The starting design was an 88-residue minibinder that laid one helix and part of its sheet against a MoaD/ThiS family protein from a Candidatus Bathyarchaeota archaeon.

Starting design: QKAKLKSEITQDGDILSADATLTDKNGEEYTLAMRFKIIGGKAQYFGIISEGEPYPPPENAETVSLEKAIEYAEDLIEYAEEIVAKLQ

Target: MIRLAYETVLMRYSLISPLFSYCYGVCTLQVSIRFFTSLRELIGKKEETLAFPQGASVTVDMVLSSLVKLYGKPFVEYIYNHKTGEVKGFLQLLVNGKSIATLSGLKTELATGDVLAILPPVGGG

All structures and changes in binding were computed, not measured.

On the binder's helix, L76, Y79 and I83 covered a largely nonpolar target patch around F36, V115 and A117, while Y72 hydrogen-bonded to target E41. Charged residues along the helix paired with the target's R34, R40, E41, K46 and D114. From the sheet, Y30 reached the target's N96–K98 loop, and Y45 and I48 lay against target P120 and L119.

The first step combined E71D, Y72R and L76N, which greatly weakened predicted binding. The original residues had held target R40 by a salt bridge, E41 by a hydrogen bond, and T37 and F36 by packing. The variant could not be placed reliably, so any cause is inferred: the swaps shortened an acid, removed a ring and put a polar amide beside a phenylalanine. The starting design was kept.

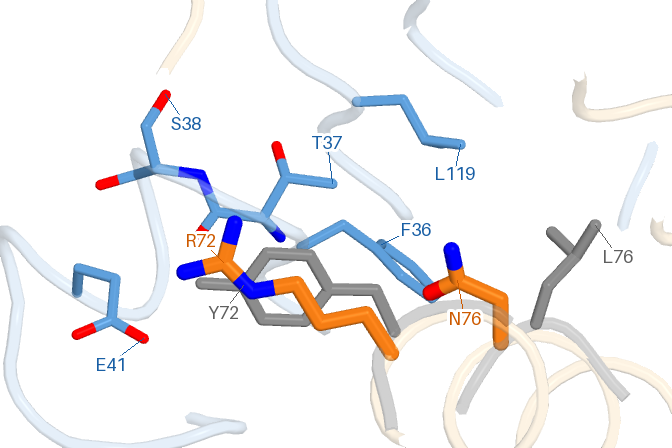
Y72R and L76N, overlaid on the earlier pose near target F36, T37 and E41, with old side chains gray, new ones orange and target residues blue. These views use one predicted model apiece and draw its polar contacts as dashes; the text follows the consensus of the predictions, so the two can differ.

The thing to know about I48V, P58K and I83V is that together they made the modelled interaction much stronger. The binder shifted: position 48 moved from target L119 to G123, position 58 let go of G123, and position 83 kept target N96 while trading V115 for G97. Binder M34 took over from L76 against target F36, A33 met target V122, and Y45 bonded to the backbone of target P120. The smaller valines may have let the sheet settle better, though no swap was isolated. All three were carried forward.

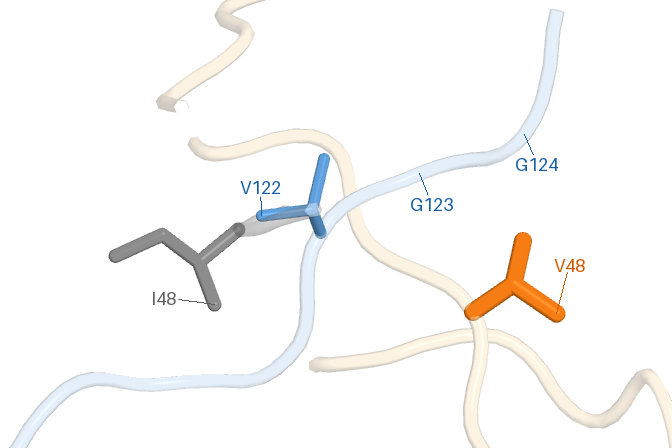
I48V near target V122, G123 and G124, with the old binder laid onto the new pose.

Y55L, L76F and E78D were about binding-neutral in the prediction. Binder Y55 had rested on target F90, P120 and P121, and leucine lost that hold, while the shorter D78 gave up salt bridges to target R34 and K46. In return, as the pose moved, F76 pressed against target F36, which leucine had only grazed. Gains and losses may have cancelled, and the swaps were not kept.

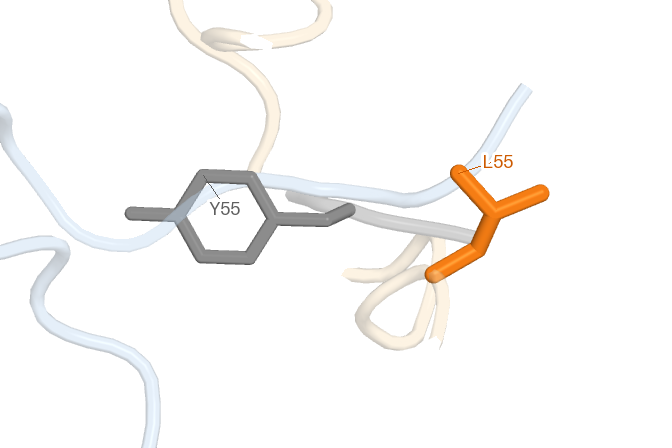
Y55L, with the old binder laid onto the new pose and no target residue near enough to draw.

Y55L and E78D, this time with K86R, were expected to weaken binding sharply. The same ring contacts and salt bridges disappeared, although R86 gained a hydrogen bond to the backbone of target G113. Comparison with the previous step suggests that F76 had made up for those losses in a way that R86 could not. The best design so far stood.

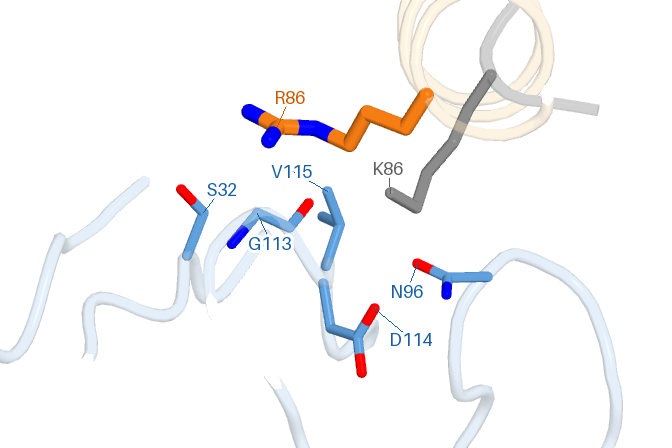
K86R beside target G113, D114 and V115.

E71Y, Y72T and E82W severely weakened computed binding to the target. The two glutamates had paired with target R40 and R34, and Y72 had lain against target T37 and E41. No dependable pose emerged, but bulky neutral rings cannot balance an arginine's charge, and threonine lacks tyrosine's reach, so any of the three could have contributed. None was retained.

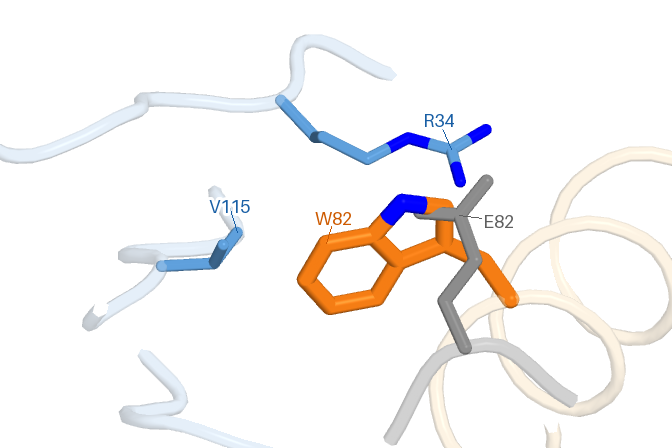
E82W beside target R34 and V115.

What mattered about L76F, E78D and E82S was that they strengthened the predicted interaction. F76 again turned a glancing contact with target F36 into real packing, as suits two aromatic rings. With the pose shifted, D78 kept a salt bridge to target R34, though not K46, and S82 replaced its predecessor's salt bridge to R34 with a hydrogen bond. The backbone of binder V48 also bonded to target Q92. A small neutral neighbour may have left the arginine freer to pair with the short aspartate. This became the best design so far.

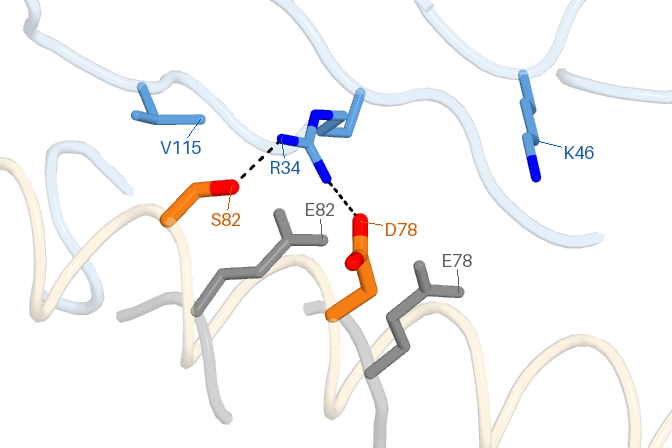
E82S and E78D with target R34, K46 and V115.

Y55D, F76L and Y79F were a large loss for modelled binding. Binder Y55 no longer had a lasting contact, and aspartate there only brushed target G124. Leucine at 76 loosened the hold on target F36. F79 still sat on the nonpolar patch but lacked the hydroxyl through which Y79 had bonded to the target backbone at L94, G97 and V115. The two helix swaps seem the likelier causes, and the set was dropped.

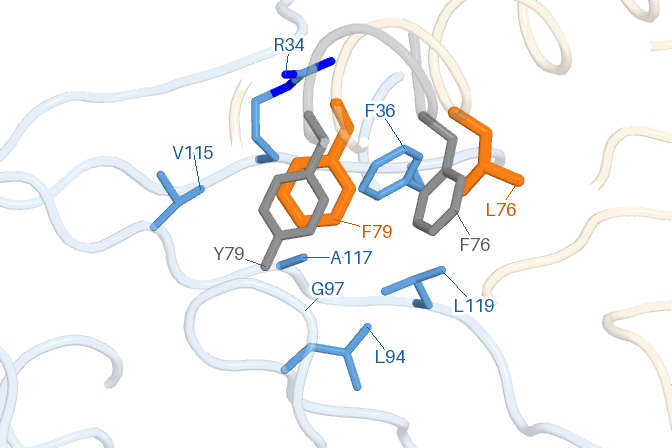
Y79F and F76L among target F36, L94, G97, V115 and A117.

Y72S with Y79V was expected to weaken binding greatly. Y72 had spanned target T37, R40 and E41, and Y79 had combined packing with hydrogen bonds to the target backbone. The variant had no trustworthy placement; serine and valine were presumably too short to fill either site. Both tyrosines stayed.

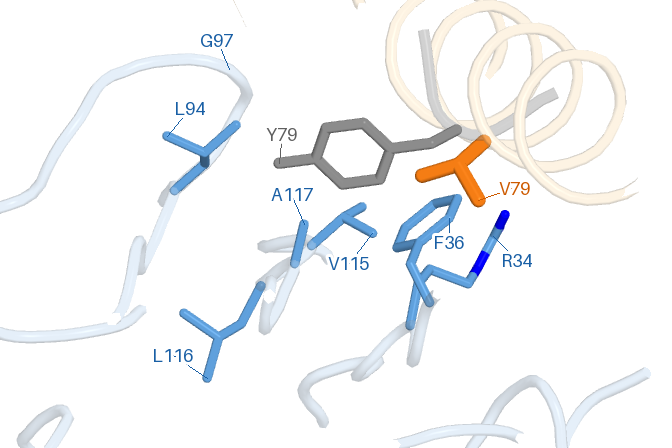
Y79V, overlaid on the earlier pose, near target L94, G97, V115 and A117.

Y55L and A61S left predicted binding essentially unchanged. Neither tyrosine nor leucine at 55 held the target in this pose, so there was apparently little left to lose there. Alanine at 61 had skimmed target V122, and serine merely skimmed V122 and G123. The pair was not adopted.

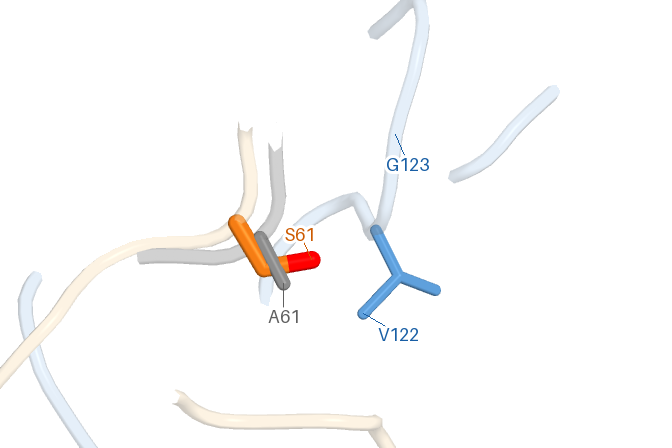
A61S next to target V122 and G123.

The thing to know about Y55L, E62S and Y79S is that they left the computed interaction far weaker. Binder E62 had hydrogen-bonded to target T37 and S38, and Y79 had filled the site by target V115 and A117. The new contacts could not be established. Since Y55L had just been tolerated, the serines were the likely trouble: at 79, a hydroxyl without the ring probably could not reach the target backbone. The variant was discarded.

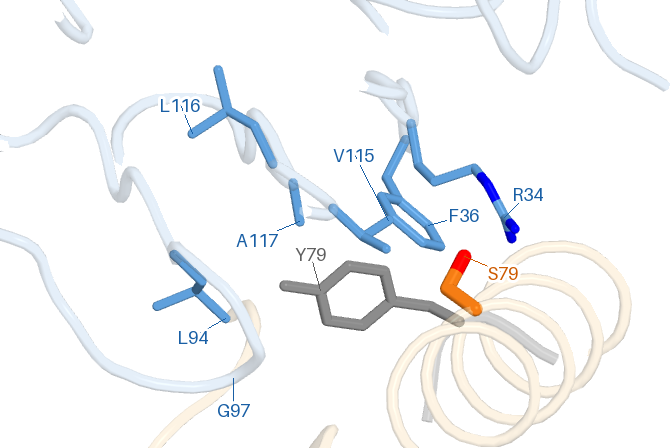
Y79S, overlaid on the earlier pose, near target L94, G97, V115 and A117.

K58H, E62Q and D78S were a predicted loss for binding. Position 58 stayed clear of the target. Q62 kept a hydrogen bond to target S38 but lost those to T37 and the S38 backbone, and S78 could not preserve the salt bridge to target R34. Removing the two carboxylates plausibly explains the decline, and the best design so far kept both.

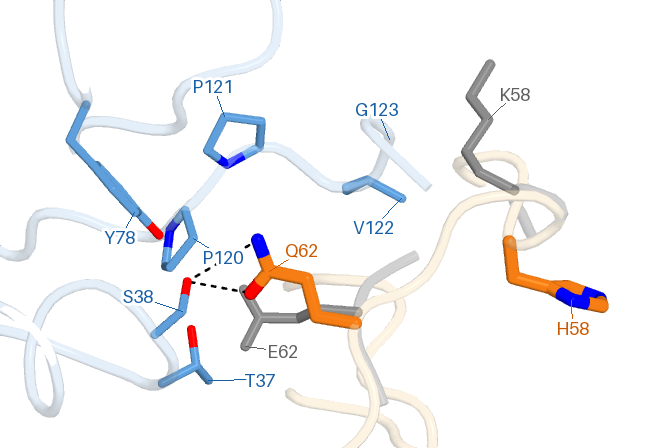
E62Q and K58H with target T37, S38 and P120 to G123.

K58P and A61S were expected to leave binding about as it was. Proline at 58, like lysine, made no lasting contact. S61 added a hydrogen bond to the backbone of target G123 where alanine had only grazed V122, and binder E53 found target S99. Such bonds may earn little when water can serve as well. Neither swap was carried forward.

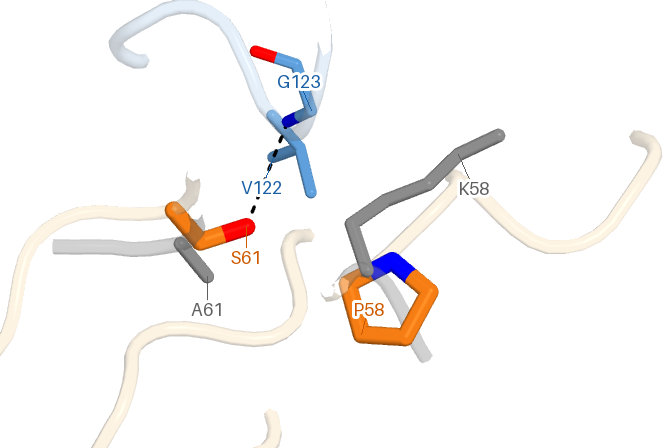
A61S and K58P near target V122 and G123.

Y30R, Y72W and D78E weakened modelled binding to the target. R30 kept tyrosine's bond to the backbone of target N96 but brought a positive charge close to target K98. W72 bonded to target T37 instead of E41, and E78 paired with target K46 instead of R34. Binder M34, Y45 and E62 also lost contacts. Charge repulsion and crowding by the larger ring are both plausible causes, and the swaps were set aside.

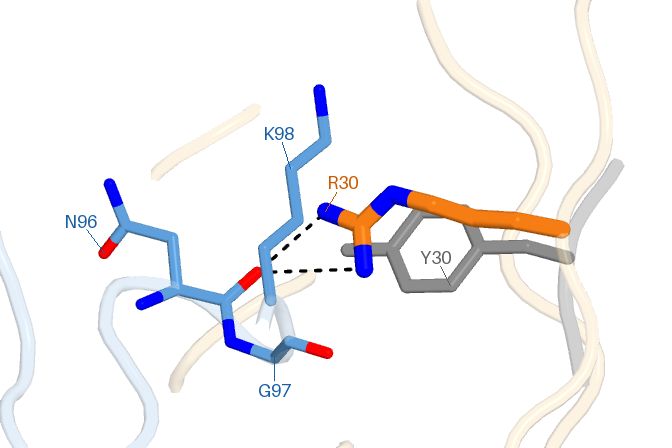
Y30R beside target N96, G97 and K98.

The point about N60P and K86R is that together they strengthened the predicted interaction. N60 had lightly touched target G123 and G124, whereas proline had no regular partner. R86 kept lysine's salt bridge to target D114 and lost its bond to the backbone of target T112. These contacts do not explain the gain. Proline may have stiffened the binder's loop, where P57 now met target V122 and E53 bonded to target S99. Both swaps joined the best design so far.

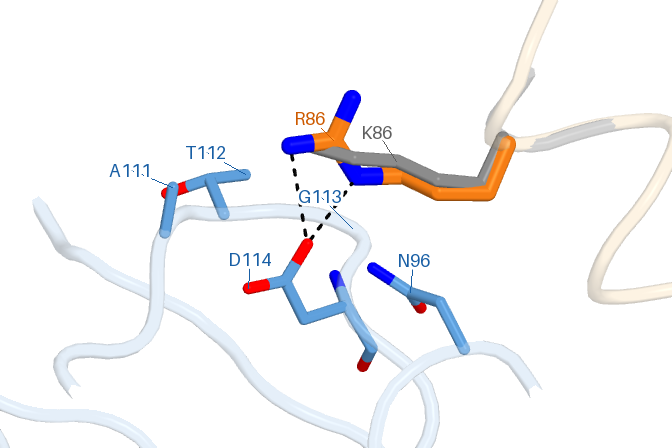
K86R beside target T112, G113 and D114.

K6E, Y55L and A61S were computed to be roughly binding-neutral. Positions 6 and 55 did not engage the target before or after. S61 rested on target V122 as alanine had and bonded to the backbone of target P121, while binder E59 made a backbone bond with target G123. Extra hydrogen bonds to the target's tail again brought no clear benefit, and the swaps were left out.

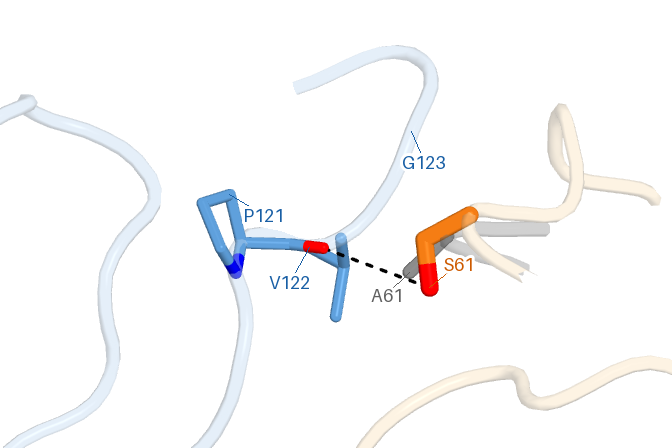
A61S with target P121, V122 and G123.

I15T, G40N and Y55L were expected to leave binding much the same. None of these positions held the target with either side chain, which fits the outcome. Binder P56 simply replaced P57 against target V122, and the best design so far was retained.

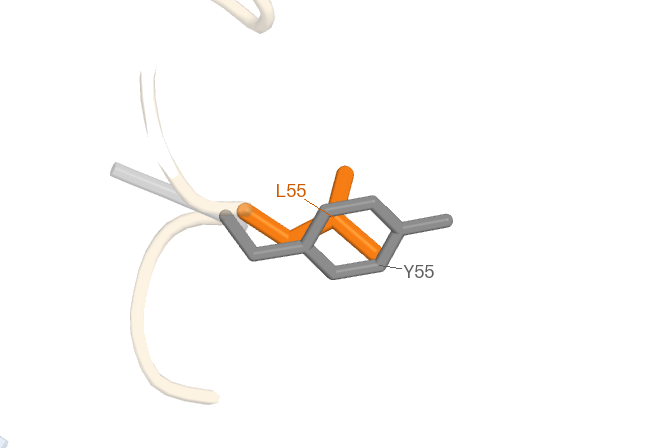
Y55L, with no target residue close enough to be drawn.

The best design overall carried I48V, P58K, N60P, L76F, E78D, E82S, I83V and K86R. It was predicted to bind far better than the start, with a confidently modelled interface.

Final design: QKAKLKSEITQDGDILSADATLTDKNGEEYTLAMRFKIIGGKAQYFGVISEGEPYPPKEPAETVSLEKAIEYAEDFIDYAESVVARLQ

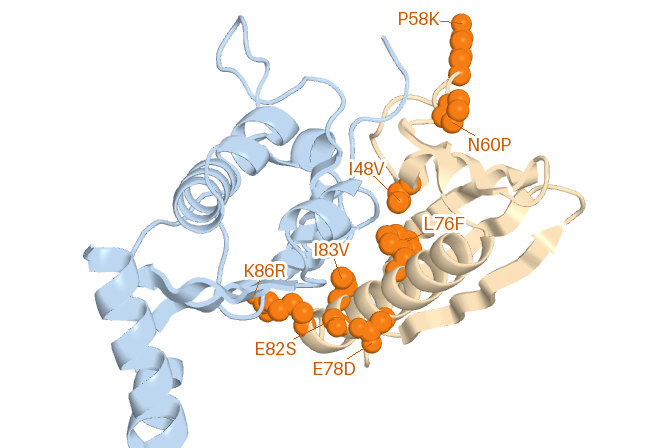
The whole final complex, with the target pale blue, the binder pale orange and side chains that differ from the start as orange spheres.

The predictions favored a binder helix with an aromatic centre: tyrosine at 79 to cover target V115 and A117 and bond to the nearby backbone, phenylalanine at 76 against target F36, and tyrosine at 72 across target T37, R40 and E41. Around it they favored acids, with binder E71 and D75 facing target R40, D78 facing target R34, and E62 accepting hydrogen bonds from target T37 and S38. Positive charge belonged opposite the target's acids, with binder K68 at E41 and R86 at D114. Valines at binder 48 and 83, serine at 82 and proline at 60 came with gains, though always alongside other swaps.

The predictions disfavored sets of swaps that replaced binder Y72 or Y79, neutralized the acids at 62, 71 or 78, or placed a positive charge beside target K98. Changes away from the interface and added hydrogen bonds to the target's tail made little difference to predicted binding.